Target: excinuclease ABC subunit C from Candidatus Giovannonibacteria, possibly a single domain of it: MYFVYVLQSQKDGIIHIGSTGNVEKRLLAHNAGKVSYTKHKKPWQLIYREEVRDKHRAFSLERFYKTPQGQSILKKKIESKSQA

Starting antibody Fv, with heavy chain (HC) and light chain (LC) each numbered sequentially: VH: QVQLQQSDAELVKPGASVKISCKASGYTFIDHDIHWAKQKPEQGLEWIGYIDPDTGYTKYNEKFKGKATLTADKSSSTAYMQLNSLTSEDSAVYFCKRDGPKHWGQGTTLTVSS VL: DIQMTQSPASLSVSVGETVTITCRASENINNFLAWYQQKQGKSPQLLVYAASYLEDGVPSRFSGSGSGTQYSLKINSLQSEDFGSYYCQHSSIFPLTFGGGTRLEIK

In silico complex, binder last:
């Protein structure tokens, strides 16, 4: 029911990793400039999403993906799902 | 200030190989993929592929598999493209580019001449 | 693969005129499209990203529009420094592909 998602800035290519119960709504909020953390890098492209069972697991996985080891694993997952 | 500095123009004979470099500065090299493109005057721009400099993962346009090999050196913040078995069809300007739309290298002109 | 059909291939126009360059994608690219200007002997320079976002420092006479499979770059009140080549590129799926280009010549 929860997701970890990865956005890529269409402005400069930088990656944003987050977690949410509704990826479509969250992406719209980022692209509407309603998230101060990401508003200066909009618009954002959803390049990856991963379903997780609950909110706590989604948050823990998000934190892991933000570590160097997690980044390496995440990049492999993104490539295996093959989105531009 | 993000900058991608490419190696100098090359004049080479058919059948040879060449290795074009792209030295990155002004950002954390392993955080962004490096893309490569070919430009011939009459054929416009073609995407060759990219490399993730953190993991070494590459993805190629099928047209360039076997022709191009992408590598990266984390310690020197430099990406490389090797082109093999050169023919006159490989004569072009080659660009490196950071992921996202903005940051391009200055281009490297390759002339394959007998 | 997504094919980008860019038109016209070339234009000869006078300073002060308005120019529209178009790119058609063979399938929906969801606004993941950039417009570049290229001067002879130089690298491409970003004008517009994500179909309609103007890059910082690009004059407001440039604008991008479109959605789905059809996209346009418009140059209002053309200036002499606007001559050169123009390209679109999609970033929707691999392989990334470019339009064939438009050579803009000033009369």
């Amino acid at each position: 029911m929860y997701f970890v998602y990865v956005l890529q800035s269409q402005k400069d290519g930088i990656i944003h990793i987050g977690s949410t119960g509704n990826v479509e709504k969250r992406l719209l909020a980022h692209n509407a400039g309603k998230v101060s953390y990401t508003k200066h890098k909009k618009p954002w492209q959803l390049i990856y999403r991963e379903e997780v069972r609950d909110k706590h697991r989604a948050f823990s996985l998000e934190r892991f993906y933000k570590t160097p080891q997690g980044q390496s694993i995440l990049k492999k997952k993104i490539e295996s799902k093959s989105q531009a | 200030q993000v900058q991608l500095q490419q190696s100098d123009a090359e004049l080479v004979k058919p059948g040879a190989s060449v290795k074009i470099s792209c030295k990155a500065s002004g950002y954390t090299f392993i955080d962004h993929d490096i893309h490569w493109a070919k430009q011939k005057p009459e054929q416009g721009l073609e995407w060759i592929g990219y490399i993730d400099p953190d993991t070494g993962y590459t993805k190629y346009n099928e047209k360039f598999k076997g022709k191009a090999t992408l590598t990266a050196d984390k310690s020197s913040s430099t990406a490389y493209m090797q082109l093999n078995s050169l023919t006159s069809e490989d004569s072009a300007v080659y660009f490196c580019k950071r992921d996202g739309p903005k940051h391009w290298g200055q281009g490297t002109t390759l002339t394959v001449s007998s | 693969d997504i094919q980008m059909t860019q038109s016209p291939a070339s234009l000869s126009v006078s300073v002060g005129e308005t120019v529209t360059i178009t790119c058609r994608a063979s399938e929906n690219i969801n606004n993941f499209l950039a417009w570049y200007q290229q001067k002879q002997g130089k690298s491409p320079q970003l004008l517009v990203y994500a179909a309609s976002y103007l890059e910082d420092g690009v004059p407001s006479r440039f604008s991008g529009s479109g959605s789905g499979t059809q996209y346009s770059l418009k140059i209002n009140s053309l200036q002499s420094e606007d001559f050169g080549s123009y390209y679109c590129q999609h970033s929707s799926i691999f392989p990334l592909t470019f339009g064939g280009g438009t050579r803009l010549e000033i009369k």

All structures and binding changes here are computed predictions, not measurements.

## Mutant 1

What does HC D54L do to the binder's affinity for the target?

Prediction: It raises it. In CDR-H2, Asp54 only grazes target Lys75, while leucine lightly touches both Ser72 and Lys75. HC His32 also gains packing against target Gly13, and HC Asp52 against Glu79. A nonpolar side chain may settle more easily on this helix. The mutant becomes the baseline.

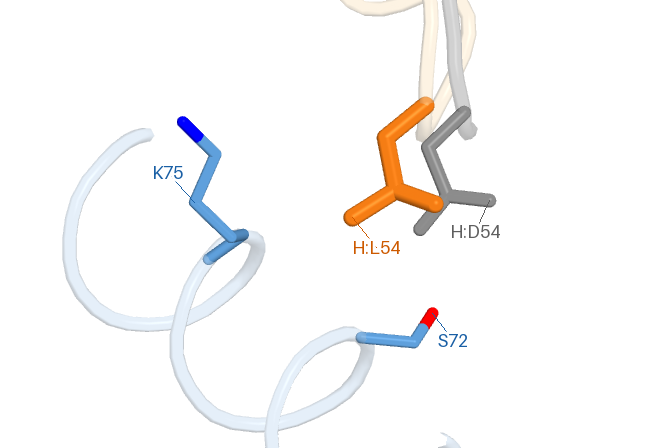
HC D54L beside target Ser72 and Lys75, with the old side chain gray, the new one orange and target residues blue. These views use one predicted model apiece and draw its polar contacts as dashes; the text counts only contacts that most of the models share.

## Mutant 2

For binding to the target, is HC H32F + LC F32R + LC S92D an upgrade or a downgrade?

Prediction: Neither; a sideways move. In CDR-H1, phenylalanine covers target Gly13 and Ile14 as histidine does. Arginine in CDR-L1 keeps target Gln45 but gives up Gln10, and position 92 in CDR-L3 loses its faint contacts. Elsewhere, LC Ala50 picks up Gln10, while target Lys11 gains packing from HC Pro101 and a salt bridge from LC Asp56. Gains and losses may cancel, and the baseline stays.

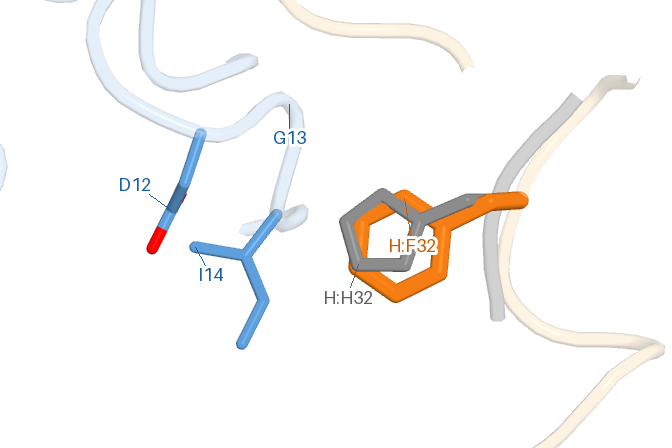
HC H32F with target Asp12, Gly13 and Ile14.

## Mutant 3

What is the net effect on binding of LC F32R alone?

Prediction: No net effect. Phe32 lies against target Gln10 and Gln45, and arginine retains only Gln45. Again LC Ala50 takes over at Gln10 and LC Asp56 pairs with target Lys11. This polar patch apparently does not require an aromatic ring. The replacement is not kept.

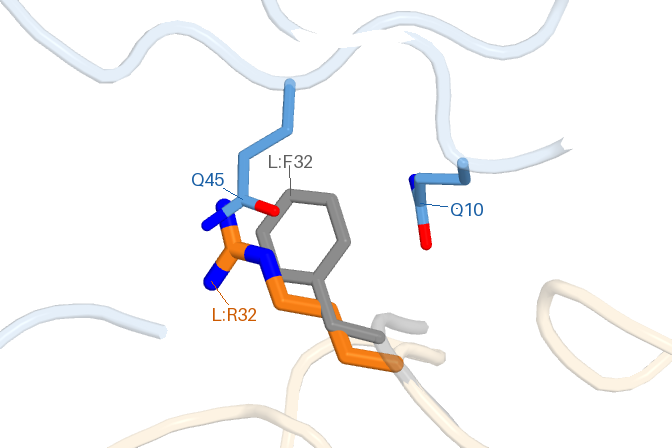
LC F32R with target Gln10 and Gln45.

## Mutant 4

Which direction does affinity move with HC D52S + HC D99E + LC Y49V?

Prediction: Sharply downward. No reliable bound structure emerges, so only the old contacts offer clues. Asp52 in CDR-H2 forms a salt bridge with target Lys75, which serine cannot. Framework Tyr49 spans target Gln10, Lys11 and Pro43, probably too much surface for valine. Asp99 in CDR-H3 only brushes the target. The blame cannot be divided, and the baseline stands.

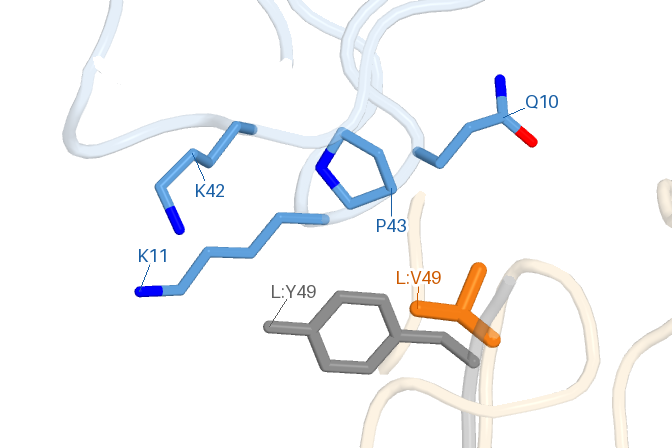
LC Y49V, laid onto the baseline's pose, with target Gln10, Lys11, Lys42 and Pro43.

## Mutant 5

How does HC Y57Q + HC G100K + LC F32D alter the interaction with the target?

Prediction: It is greatly diminished, and the model finds no convincing pose. Tyr57 in CDR-H2 normally rests on target Glu79 and hydrogen-bonds to its backbone. Gly100 in CDR-H3 lies near target Asp12 and Gly13, where lysine may be crowded, and aspartate at LC 32 offers little surface for Gln10 and Gln45. Any of these could matter, and none is kept.

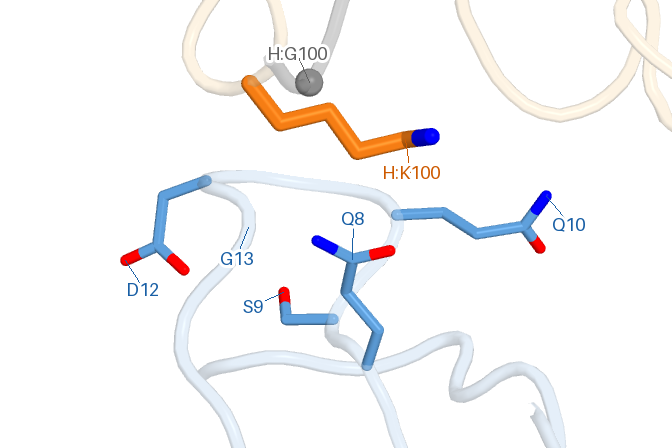
HC G100K with target Gln8, Gln10, Asp12 and Gly13.

## Mutant 6

What is the effect on binding of HC T55I + HC Y57R + LC Y49F?

Prediction: Negative, and strongly so. The complex again cannot be placed with confidence. Isoleucine lacks the hydroxyl with which Thr55 in CDR-H2 hydrogen-bonds to target Glu79, and arginine removes the Tyr57 ring from that same residue. Since LC Y49F preserves its ring, the HC changes are the likelier culprits, though neither is isolated. The baseline holds.

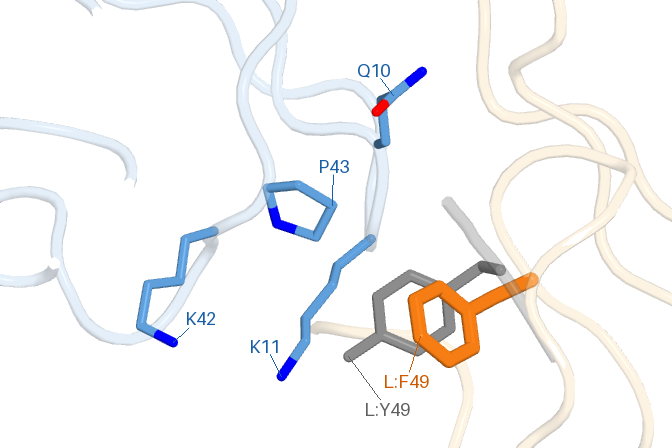
LC Y49F with target Gln10, Lys11, Lys42 and Pro43.

## Mutant 7

What does HC H32F + HC D33S + LC S92D do to affinity?

Prediction: It raises it. Phe32 keeps the packing on target Gly13 and Ile14, and Asp92 just reaches Gln45. Asp33 in CDR-H1 forms a salt bridge with target Lys75 but also sits near the negative Glu79, whereas serine makes no lasting contact. HC Pro101 and LC Asp56 both engage target Lys11.

With HC Asp52 already pairing with Lys75, a second acid may cost more in repulsion than it earns. Mutant 2, which shares the other two replacements, also points toward D33S, but it carries LC F32R and is not a clean comparison. All three join the baseline.

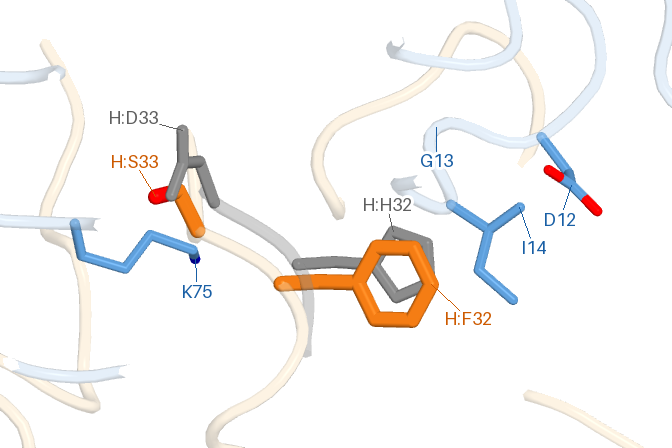
HC H32F + HC D33S with target Gly13, Ile14 and Lys75.

## Mutant 8

Is HC D52K an upgrade or a downgrade for binding?

Prediction: A large downgrade. Lysine still lies against target Glu79, but the salt bridge to Lys75 disappears and no bridge to Glu79 replaces it. A new hydrogen bond from the HC Ile30 backbone to Lys75 does not compensate. This single replacement suggests that pairing with Lys75 matters more than escaping Glu79's like charge. Asp52 stays.

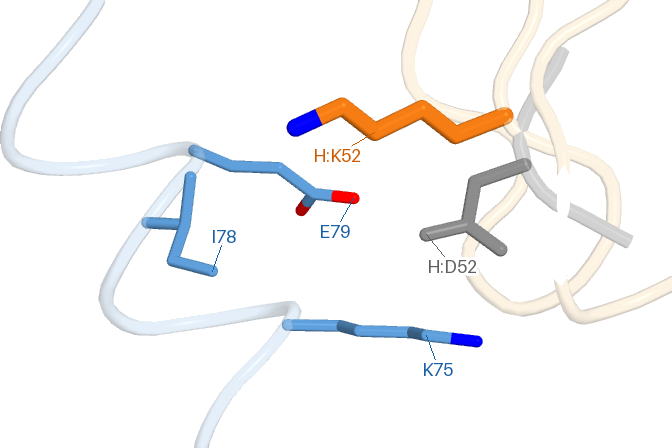
HC D52K with target Lys75, Ile78 and Glu79.

## Mutant 9

What is the net effect on binding of HC F32D + LC Y53Q + LC D56V?

Prediction: A heavy net loss, with no dependable pose. Aspartate puts a charge where Phe32 covers the nonpolar target Gly13 and Ile14. In CDR-L2, glutamine removes the ring resting on target Pro43, and valine cannot form the salt bridge to Lys11. Each is a plausible cause, and the baseline is retained.

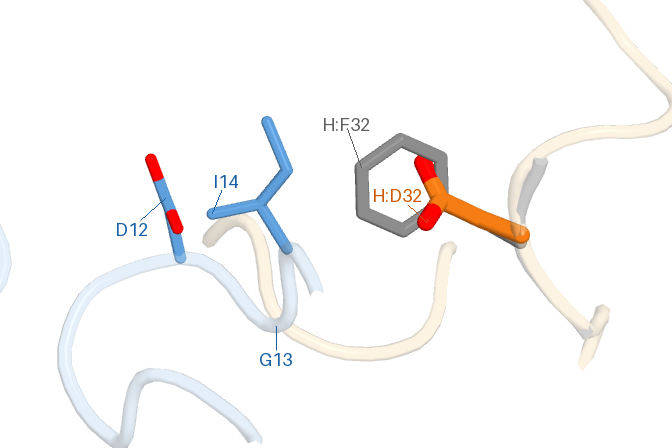
HC F32D, laid onto the baseline's pose, with target Asp12, Gly13 and Ile14.

## Mutant 10

Which way does affinity move with HC L54F + HC T55N + HC D99N?

Prediction: It stays about where it is. Phenylalanine packs against target Gln71, Ser72 and Lys75, as leucine does in the baseline. Asn55 preserves the hydrogen bond to Glu79 but loses contact with Lys76. Asn99 gives up a hydrogen bond to target Gln8, while LC Asp92 gains a backbone one with Ala84. The HC replacements seem tolerated because nonpolar bulk at 54 and hydrogen bonding at 55 survive. None is adopted.

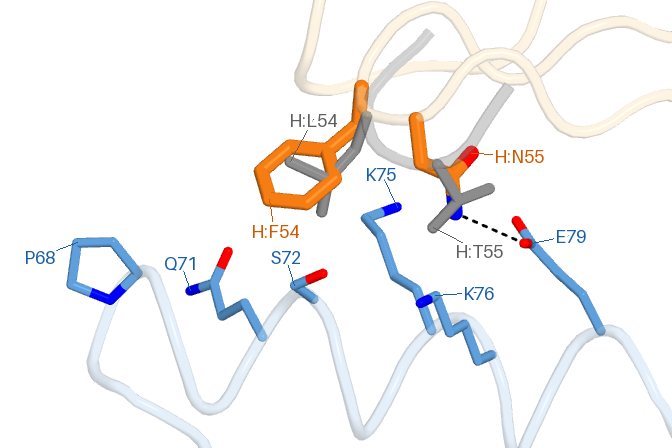
HC L54F + HC T55N with target Gln71, Ser72, Lys75, Lys76 and Glu79.

## Mutant 11

How does HC P101Y alter the interaction?

Prediction: It is diminished. Pro101 in CDR-H3 sits against target Gln10 and Lys11. Tyrosine keeps Gln10 and adds a hydrogen bond to it, but loses Lys11. Proline's compact fit, and perhaps its stiffening of the loop, appear to be worth more than the new bond. Pro101 stays.

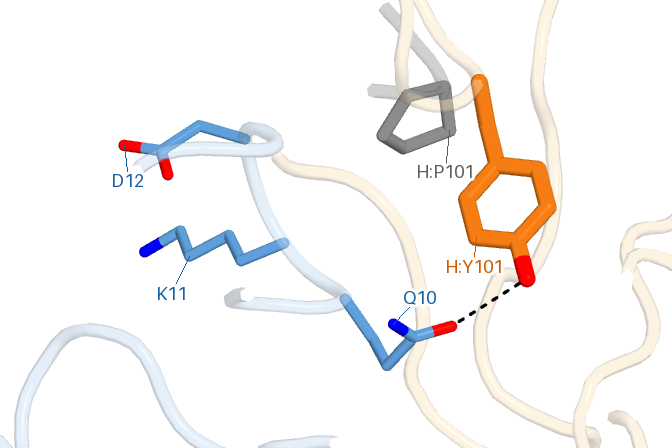
HC P101Y with target Gln10, Lys11 and Asp12.

## Mutant 12

What does HC D52G + HC G100L + HC P101N do to binding?

Prediction: Negative. Gly52 loses the salt bridge to target Lys75, although HC Asp31 picks one up. Leu100 gains packing on target Gln8, Gln10 and Gly13, but Asn101 loses proline's contacts. HC Phe32 also leaves target Ile14, LC Tyr49 leaves Pro43, and HC Arg98 loses its hydrogen bond to the Asp12 backbone. Bulk at position 100 may displace its neighbours, though this is not tested alone. The baseline remains.

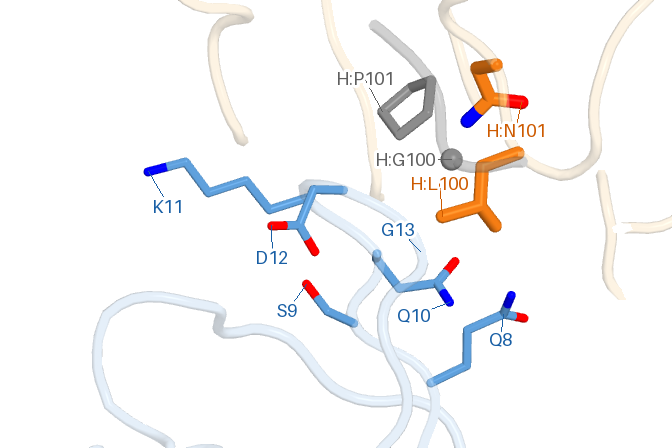
HC G100L + HC P101N with target Gln8, Gln10, Lys11 and Gly13.

## Mutant 13

What does HC D31E + HC D52K + HC K59S do to affinity?

Prediction: It lowers it steeply. Lys52 again forfeits the salt bridge to target Lys75. Glu31 in CDR-H1 only skims Ile14 and Lys75, and position 59 in CDR-H2 has no steady contact before or after. D52K alone produces a similar drop, so it probably accounts for this one. Nothing is carried forward.

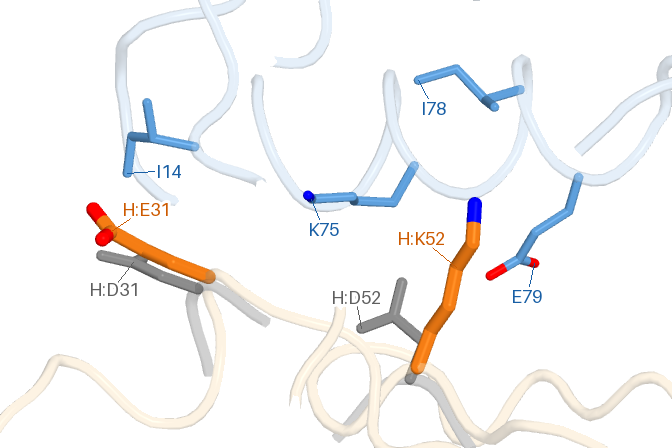
HC D52K + HC D31E with target Ile14, Lys75 and Glu79.

## Mutant 14

Is HC D99N + LC F32R + LC Y49F an upgrade or a downgrade for binding?

Prediction: An upgrade. Phe49 keeps tyrosine's packing on target Gln10, Lys11 and Pro43, so the hydroxyl seems dispensable. Arg32 holds Gln45 while LC Ala50 takes Gln10, and LC Phe94 now lies against target Gln83 and Ala84. Asn99 loses the hydrogen bond to Gln8, but shedding a charge near target Asp12 may help. Each replacement has appeared before without a gain, and the contacts do not single one out. All three enter the baseline.

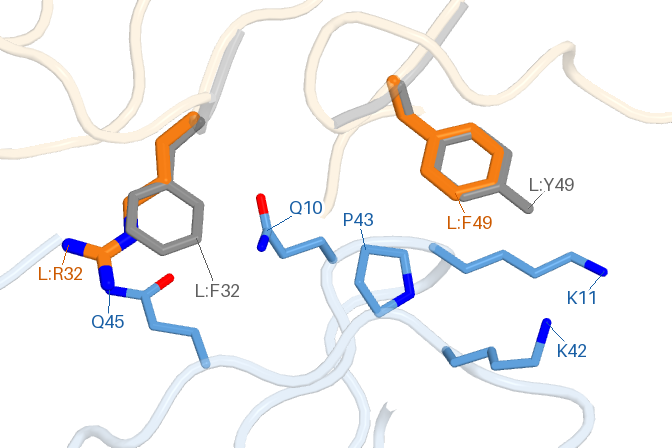
LC Y49F + LC F32R with target Gln10, Lys11, Pro43 and Gln45.

## Mutant 15

What is the net effect on binding of HC D31E + LC Y53R + LC F94N?

Prediction: A large net loss, and the binder adopts a different pose. Arg53 loses the packing on target Pro43, and Asn94 in CDR-L3 loses Gln83 and Ala84. Glu31 now touches target Ile73 and forms a salt bridge with Lys76, but that does not rescue the mutant. Removing both LC rings may unseat the original arrangement. The baseline is unchanged.

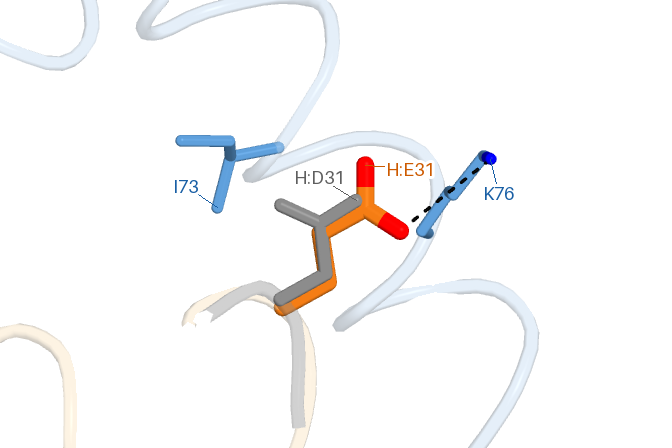
HC D31E with target Ile73 and Lys76, the baseline binder laid onto the mutant's pose.

## Mutant 16

Which direction does affinity move with HC D52T + HC R98Q + LC S91F?

Prediction: Far downward. Thr52 hydrogen-bonds to target Glu79 but has no charge to pair with Lys75. In CDR-H3, Gln98 loses arginine's hydrogen bond to the target Asp12 backbone. Phe91 in CDR-L3 merely grazes Ala84, as serine does. The lost HC interactions are the likeliest explanation, and the baseline is kept.

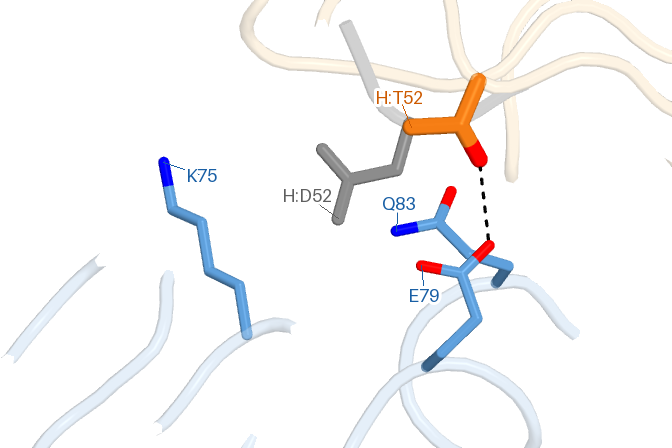
HC D52T with target Lys75, Glu79 and Gln83.

## What the target favors

The best design is mutant 14, which carries HC H32F + D33S + D54L + D99N and LC F32R + Y49F + S92D. It has a confidently modelled interface and is predicted to bind far better than the starting antibody.

Final sequence: VH: QVQLQQSDAELVKPGASVKISCKASGYTFIDFSIHWAKQKPEQGLEWIGYIDPLTGYTKYNEKFKGKATLTADKSSSTAYMQLNSLTSEDSAVYFCKRNGPKHWGQGTTLTVSS VL: DIQMTQSPASLSVSVGETVTITCRASENINNRLAWYQQKQGKSPQLLVFAASYLEDGVPSRFSGSGSGTQYSLKINSLQSEDFGSYYCQHSDIFPLTFGGGTRLEIK

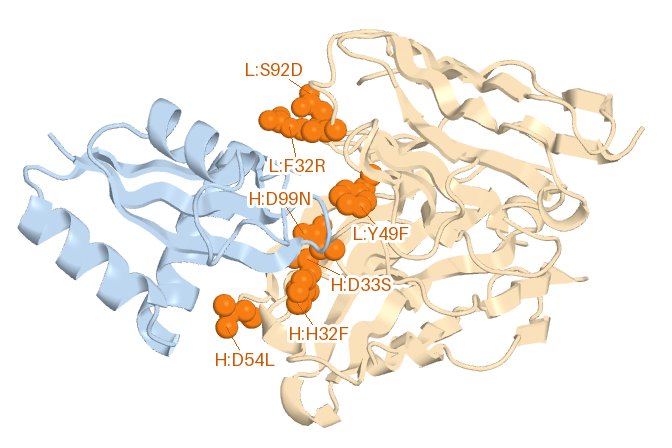
The final complex, with the target pale blue, the binder pale orange and side chains that differ from the start as orange spheres.

Along the target helix, the predictions favor aspartate at HC 52 to pair with Lys75. Every mutant that replaces it fares worse, whereas the acid at HC 33 can give way to serine. They also favor a nonpolar leucine or phenylalanine at HC 54, a hydrogen-bonding threonine or asparagine at HC 55, and keeping HC Tyr57 against Glu79.

Around target residues 10 to 14, they favor a ring at HC 32 over Gly13 and Ile14, HC Arg98 for the Asp12 backbone, and a compact CDR-H3 with Gly100 and Pro101. LC Asp56 supplies a charge partner for Lys11. Aromatic side chains suit LC 49 and 53 beside target Pro43, and LC 94 beside Gln83 and Ala84, while LC 32 accepts phenylalanine or arginine.

The clearest things to avoid are a positive charge at HC 52 and trading HC Pro101 for a bulky ring. Enlarging HC Gly100 or swapping the contacting aromatics for small or polar residues, other than arginine at LC 32, also looks unfavorable, though that evidence comes only from combined replacements.